The target is a transcription termination/antitermination NusG family protein from Blautia.

Target sequence: MWYVMQVRTGTEENIRCQCQRLISSNVLERCFIPYYQQKKRFQGEWHIQERILFPGYVFLIAQNLECLSESLRKVIGMTRLLGTGEDIIPLSQEEVNLLLKLGKEEQLVAMSTGII

Starting nanobody, numbered sequentially along its chain: ELQLVESGGGLVQAGGSLTVSCAASGRSLAGLIAGWSRQAPGKERELVAVIVYESHTMYADTVKGRFTISRDNAKNTLYLQMNSLKPEDTAMYYCAATAKDPGGATYWGQGTQVTVSG

Here is the predicted structure of the unmutated complex.
């Protein structure tokens, strides 16, 4: 199941690194930050810059929310998992696909795992 | 079947403001993920803003602090308030939403043109 974690803007990679280092792959299958490419032309040549698609957010793939929530207590700077009201709600695959289609999807790390 | 129609685009001077709308018909936007993308000529489509989880908003870095996405469920309409517009905001603006049905489809509008001069 896919979860969205809110973090302070600018800390996304730090928190992704903490998640990968501190949480067992049995609990956290994947932790990633979607990026998009921005092409700019300088001096007649194209240059590519990568930018975070959703600043302030990190995406998590896990099967057990209770285990995930417990393991996330080790992560310094995590704000919360998103949901409706007080309930933590995972995204469906269709909802994830829309979020990624709103940006440019061929450079997104999560799509390289074959989950889509 | 969800249909999306954007409106409110036009010509505006740099530093100005504009609100674009996305009217939905066929079913309610309430509780759906919905958002805005834009595409300038010769460029690839890029994210602008999205609403998830009923009311949680997420923004592209390029528009954060200047643009506000909102949804009026009574009017079944998604809005994008654009302030402090820059020439690089010139693009065709598209709204999109997804149904939460099993195998749910993504629905796109046909777009509204925003042109920022200056």

All structures and binding outcomes described here were computed, not measured.

## Variant 1: Y53M/K100N/T106W

Once Y53M/K100N/T106W was in the sequence, predicted affinity was lower than for the starting design. The binder's Tyr53, in CDR2, had rested against target Leu82, Gly83, Ile89 and Leu91 and hydrogen-bonded to the Ile89 backbone. In CDR3, Lys100 had formed a salt bridge with target Glu95, while Thr106 made only slight contact. Methionine lacks the hydroxyl and asparagine the charge, but the variant could not be placed reliably, leaving the cause uncertain. The starting design remained the template, the best design so far.

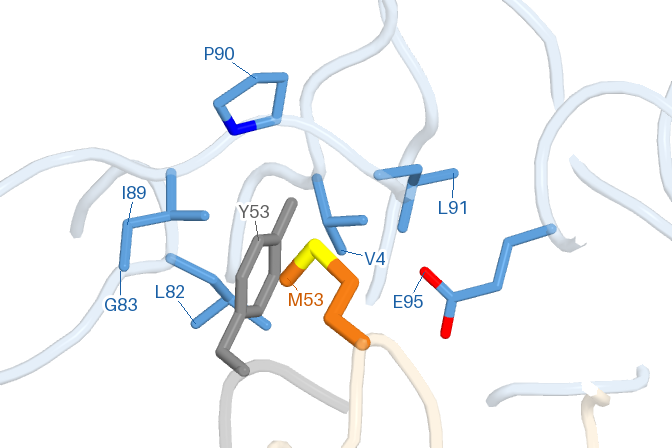
Y53M, with the old side chain gray, the new one orange, and target residues including Leu82, Ile89 and Leu91 blue. Here and below, any dashes link polar atoms that lie close in one sampled model; some don't hold up in repeat predictions, and the text doesn't count them.

## Variant 2: I33M

I33M was a probable improvement in modeled binding, and a large one. This CDR1 position lay against Glu95, Leu98 and Leu99 on a target helix both before and after the replacement. Longer and unbranched, methionine may have settled more comfortably on that surface. Elsewhere, binder Ser37 and Tyr53 gained packing against target Leu102 and Val4, respectively, and binder Asp61 gained a hydrogen bond to target Tyr36. This variant became the template.

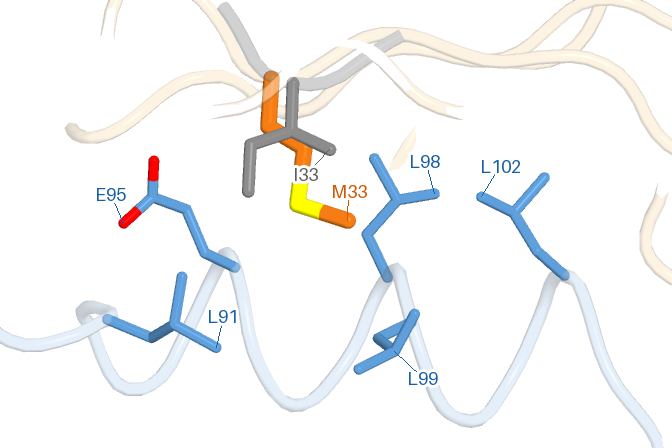
I33M beside target Glu95, Leu98 and Leu99.

## Variant 3: Y53N/H56Y/K100H

Swapped into the template, Y53N/H56Y/K100H severely impaired predicted binding. The binder's small, polar Asn53 lost the tyrosine's hydrophobic contacts and hydrogen bond. Binder His56 had hydrogen-bonded to target Tyr57 and packed against it and Leu82, whereas Tyr56 kept only Leu82. Binder His100 gave up the salt bridge to target Glu95. Any of these losses could have contributed, and the template was kept.

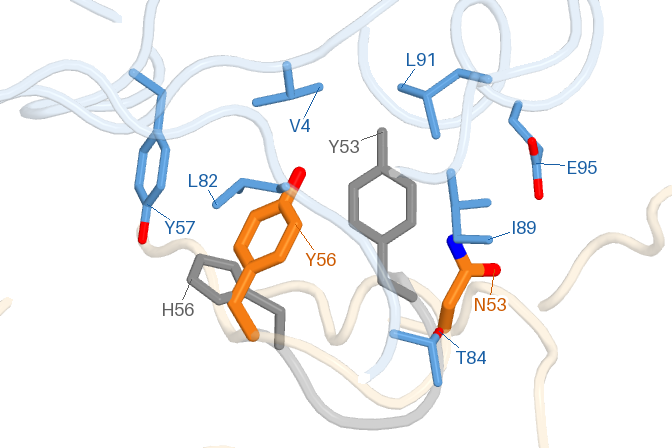
Y53N and H56Y with target Tyr57, Leu82, Ile89 and Leu91.

## Variant 4: H56F/T98V/D101S

Modeling suggested that, upon H56F/T98V/D101S, the binder lost much of its affinity. Its Phe56, with no ring nitrogen for hydrogen bonding, left target Tyr57 and lay against Arg80 and Leu82. In CDR3, Val98 added target Glu94 to the threonine's contacts, while Ser101 lost a glancing contact with that residue. Framework contacts with target Leu102 and Lys104 also lapsed. The effects could not be separated, and no replacement was retained.

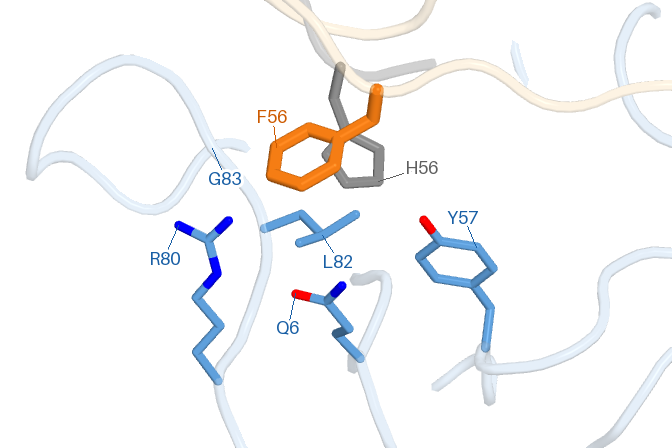
H56F near target Tyr57, Arg80 and Leu82.

## Variant 5: H56Q

When H56Q was applied to the template, predicted binding went down. Glutamine hydrogen-bonded to target Tyr57 and Arg80 and still touched Leu82, but no longer packed against Tyr57. Binder Ser37 also lost its hydrogen bond to the target's Leu102 backbone. An extra polar contact apparently could not make up for the fit of a flat ring against the tyrosine, so the template kept His56.

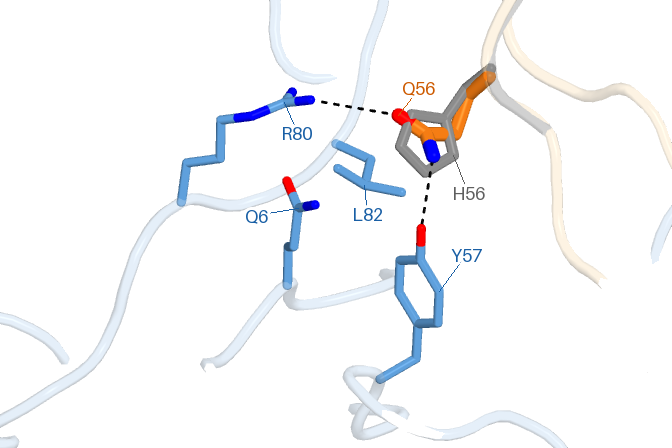
H56Q with target Gln6, Tyr57, Arg80 and Leu82.

## Variant 6: M33A/H56F/P102G

The predicted binding change for M33A/H56F/P102G was essentially none. The binder's short Ala33 no longer reached target Leu99, and its CDR3 lost packing on the target helix. This time binder Phe56 stayed against target Tyr57, though without a hydrogen bond. New contacts from binder Val52 to target Leu91 and Glu95, and from binder Tyr53 to target Pro90, may have offset the losses. The template did not change.

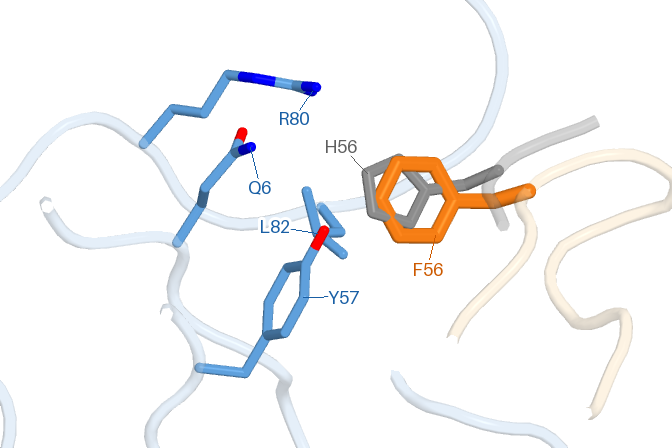
H56F among target Gln6, Tyr57, Arg80 and Leu82.

## Variant 7: M33Y/M58W/K100N

With M33Y/M58W/K100N in the sequence, expected affinity was far lower. In the template, binder Met58 fitted against a hydrophobic patch of target Val4, Phe54 and Tyr57. Rigid, bulky rings may have crowded the sites of both methionines, and Asn100 could not form the binder's salt bridge to target Glu95. No dependable structure emerged to test these explanations, and the variant was dropped.

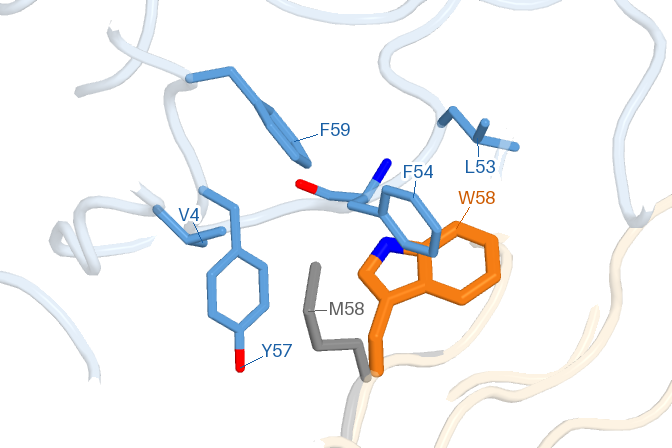
M58W, laid onto the earlier design's pose, with target Val4, Phe54, Tyr57 and Phe59.

## Variant 8: E54R/Y59H/D101S

For E54R/Y59H/D101S, the prediction was a probable improvement. Binder Arg54 rested on target Thr84, which the shorter glutamate had only brushed. The binder's His59 and Ser101 stayed at the margin of the interface, like their predecessors. Additional packing joined binder Val52, Met58 and Lys64 to target Leu91, Phe59 and Pro55, respectively. No single replacement could be credited, and all three entered the template.

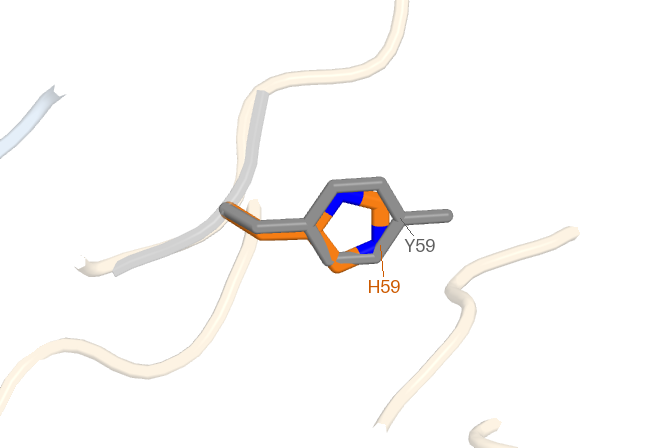
Y59H, with no target residue near enough to be drawn.

## Variant 9: A34I/G35F/M58K

Introduced into the template, A34I/G35F/M58K sharply weakened predicted binding. The model found no convincing arrangement for the complex. Binder Lys58 would bring a charge to the hydrophobic patch that methionine had covered, a plausible penalty. The binder's tiny Ala34 and Gly35 had only grazed target Leu98 and Leu102, and there may have been no room for larger residues. The template stood.

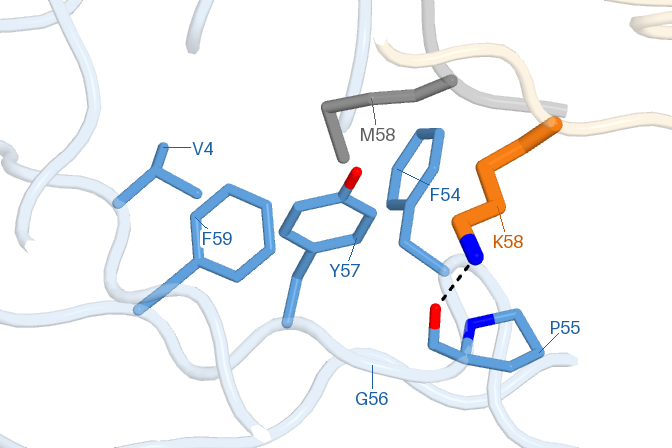
M58K beside target Val4, Phe54, Tyr57 and Phe59.

## Variant 10: H56L/A97Y/P102H

Modeling indicated that H56L/A97Y/P102H cost the binder a great deal of affinity. Leucine could offer target Tyr57 neither a ring nor a side-chain hydrogen bond. Binder Ala97 and Pro102 had made little contact, so their replacements may have acted through the shape of CDR3. Without a trustworthy bound structure these remained guesses, and nothing was carried forward.

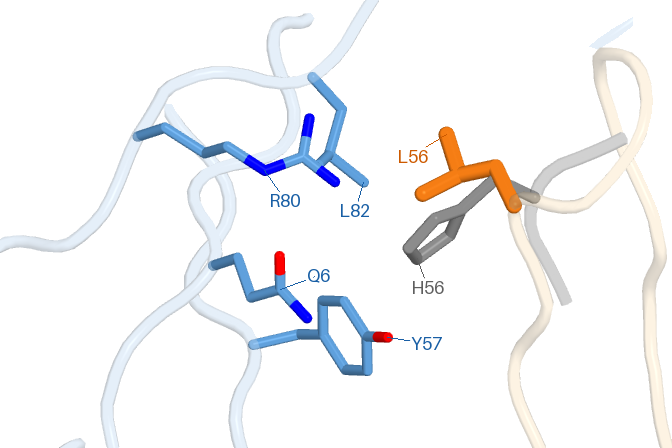
H56L, laid onto the earlier design's pose, near target Tyr57, Arg80 and Leu82.

## Variant 11: M58V

When M58V was applied, computed binding fell steeply. Valine still touched target Phe54 and Tyr57 but fell short of Val4 and Phe59. The binder's Ser37 and Arg45 also lost hydrogen bonds to the target backbone. This single replacement suggested that hydrophobicity alone was insufficient and that the patch called for methionine's length and flexibility. The template retained Met58.

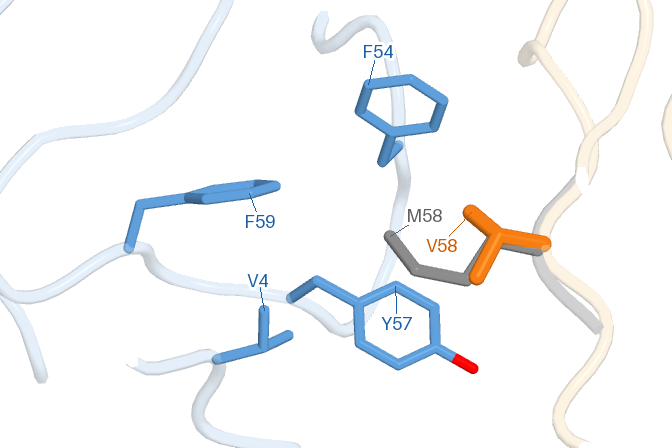
M58V with target Val4, Phe54, Tyr57 and Phe59.

## Variant 12: H59Y/A96V/A105N

The computed binding change for H59Y/A96V/A105N was an increase. Binder Val96 packed against target Leu98, which alanine had scarcely reached. The restored Tyr59 stayed peripheral, and Asn105 made no lasting contact with the target. Binder Trp108 and Leu47 gained packing on target Leu98 and Leu99, respectively, while binder Ser37 lost target Leu102 and binder Glu44 lost its salt bridge to target Lys104. Better coverage of the helix's leucines may have outweighed those losses. This variant became the template.

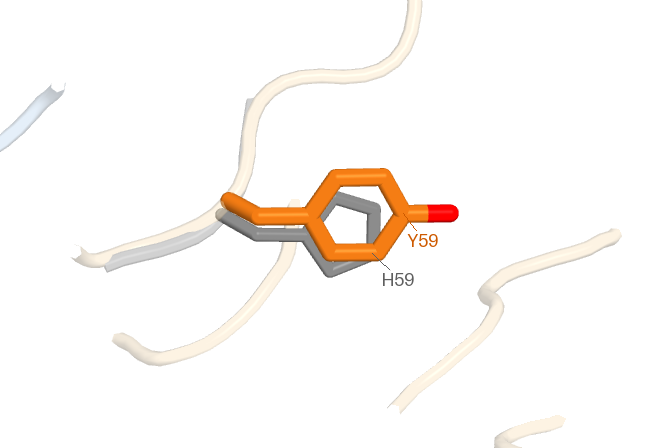
H59Y, with no target residue close enough to appear.

## Variant 13: M33A/A34M/T98V

Once M33A/A34M/T98V was in place, predicted affinity was much lower. The nanobody bound in a different orientation. Its Ala33 kept target Leu98 but traded Glu95 and Leu99 for Leu102, which binder Met34 only skimmed. Binder position 98 moved from target Glu95 to Lys101 and Leu102. Together the replacements seemed to unseat the binder from its place on the helix, and they were discarded.

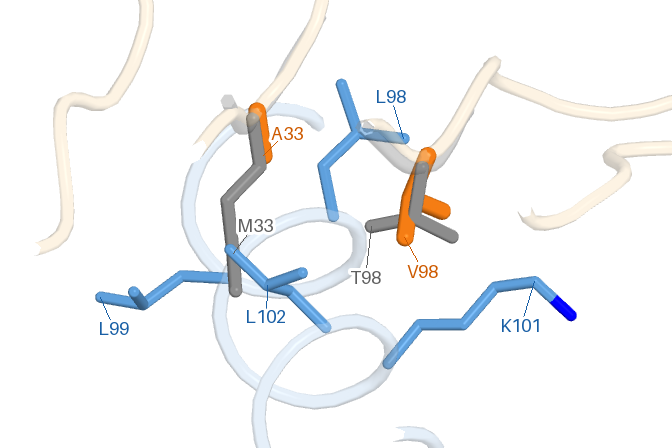
M33A and T98V, with the old binder laid onto the new pose, beside target Leu98, Leu99, Lys101 and Leu102.

## Variant 14: M33A/H56F/K100R

M33A/H56F/K100R was a probable impairment of modeled binding, by a wide margin. The binder shifted, its Ala33 lost target Leu99, and its Phe56 lay on target Tyr57 without a hydrogen bond. Although still positive, binder Arg100 rested on target Glu94 instead of pairing with Glu95. M33A/H56F had been tolerated in variant 6, which cast suspicion on K100R, but that variant included P102G and came from another template. The template was left as it was.

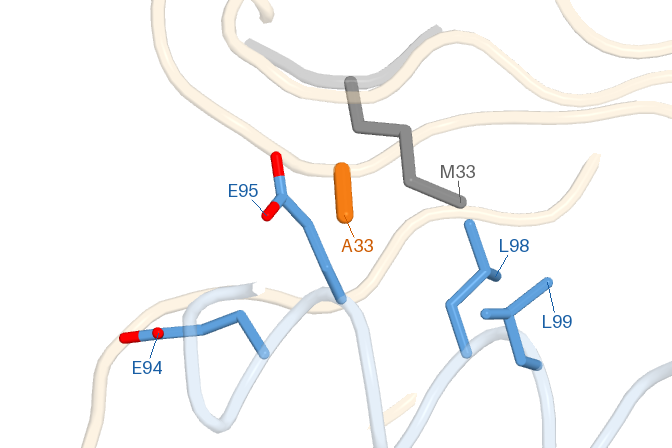
M33A near target Glu94, Glu95, Leu98 and Leu99.

## Variant 15: V96A

Swapped into the template, V96A impaired predicted binding. Removing two methyl groups undid the packing against target Leu98, and binder Leu47 lost target Leu99. The framework's hydrogen bond to target Leu102 and salt bridge to Lys104 returned, evidently without compensating. This reversal isolated one replacement from variant 12 and supported a contribution from binder Val96, which was kept.

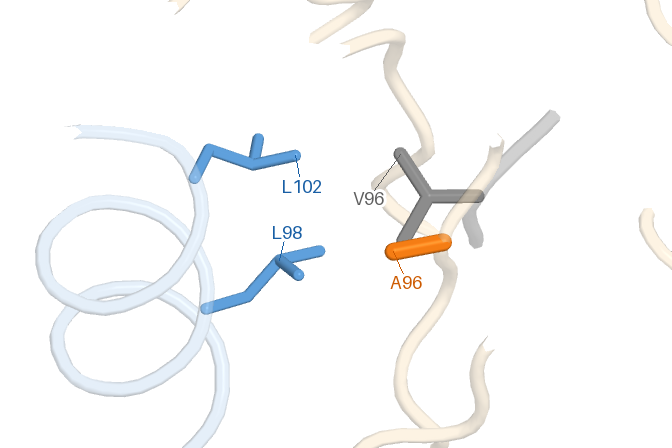
V96A beside target Leu98 and Leu102.

## Variant 16: R54G

Modeling suggested that, upon R54G, the binder retained about the same affinity. Glycine gave up the contact with target Thr84, so that contact appeared dispensable, and the gain in variant 8 remained without a clear explanation. Arg54 stayed in the template.

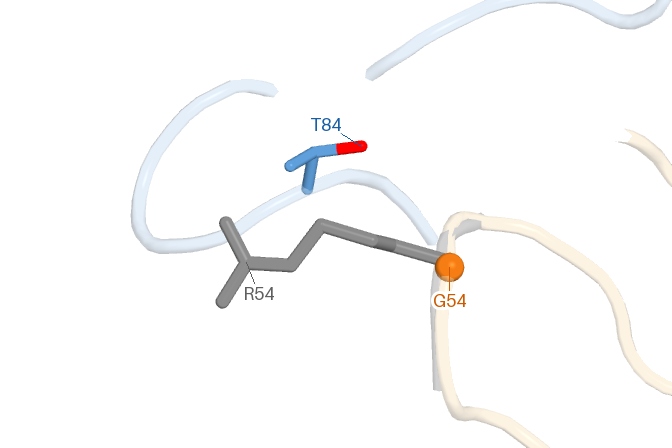
R54G next to target Thr84.

## The resulting design

The best design overall was variant 12, with a confidently modeled interface and far better predicted binding than the starting nanobody. It differed from the start by I33M/E54R/A96V/D101S/A105N.

Final sequence: ELQLVESGGGLVQAGGSLTVSCAASGRSLAGLMAGWSRQAPGKERELVAVIVYRSHTMYADTVKGRFTISRDNAKNTLYLQMNSLKPEDTAMYYCVATAKSPGGNTYWGQGTQVTVSG

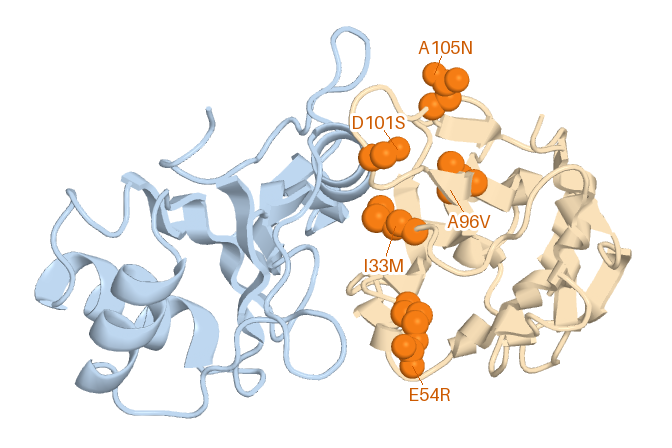
The whole final complex, with the target pale blue, the binder pale orange, and side chains that differ from the start as orange spheres.

## What this target wants from a binder

On the target helix, the predictions favored well-fitted hydrophobic side chains: a flexible methionine at binder position 33 against Leu98 and Leu99, and valine over alanine at position 96 against Leu98. Binder Lys100 supplied a salt bridge to target Glu95. Every variant that replaced it fared worse, although none changed it alone.

On the target's strands and loops, the predictions favored three CDR2 residues. Met58 gave long, nonpolar reach into the patch around target Phe54. His56 offered target Tyr57 both a ring and a hydrogen bond. Tyr53, tested only in combinations, covered target Leu82, Ile89 and Leu91 and bonded to the backbone. In the framework, Asp61 paired with target Arg51 but was never varied, while binder position 54 tolerated losing its side chain.

The predictions argued most directly against shortening binder Met58 or Val96 and against exchanging His56 for glutamine. With less certainty, since the replacements came in groups, they disfavored a positive charge at position 58, large aromatics at 33 or 58, and added bulk at 34, 35 or 97.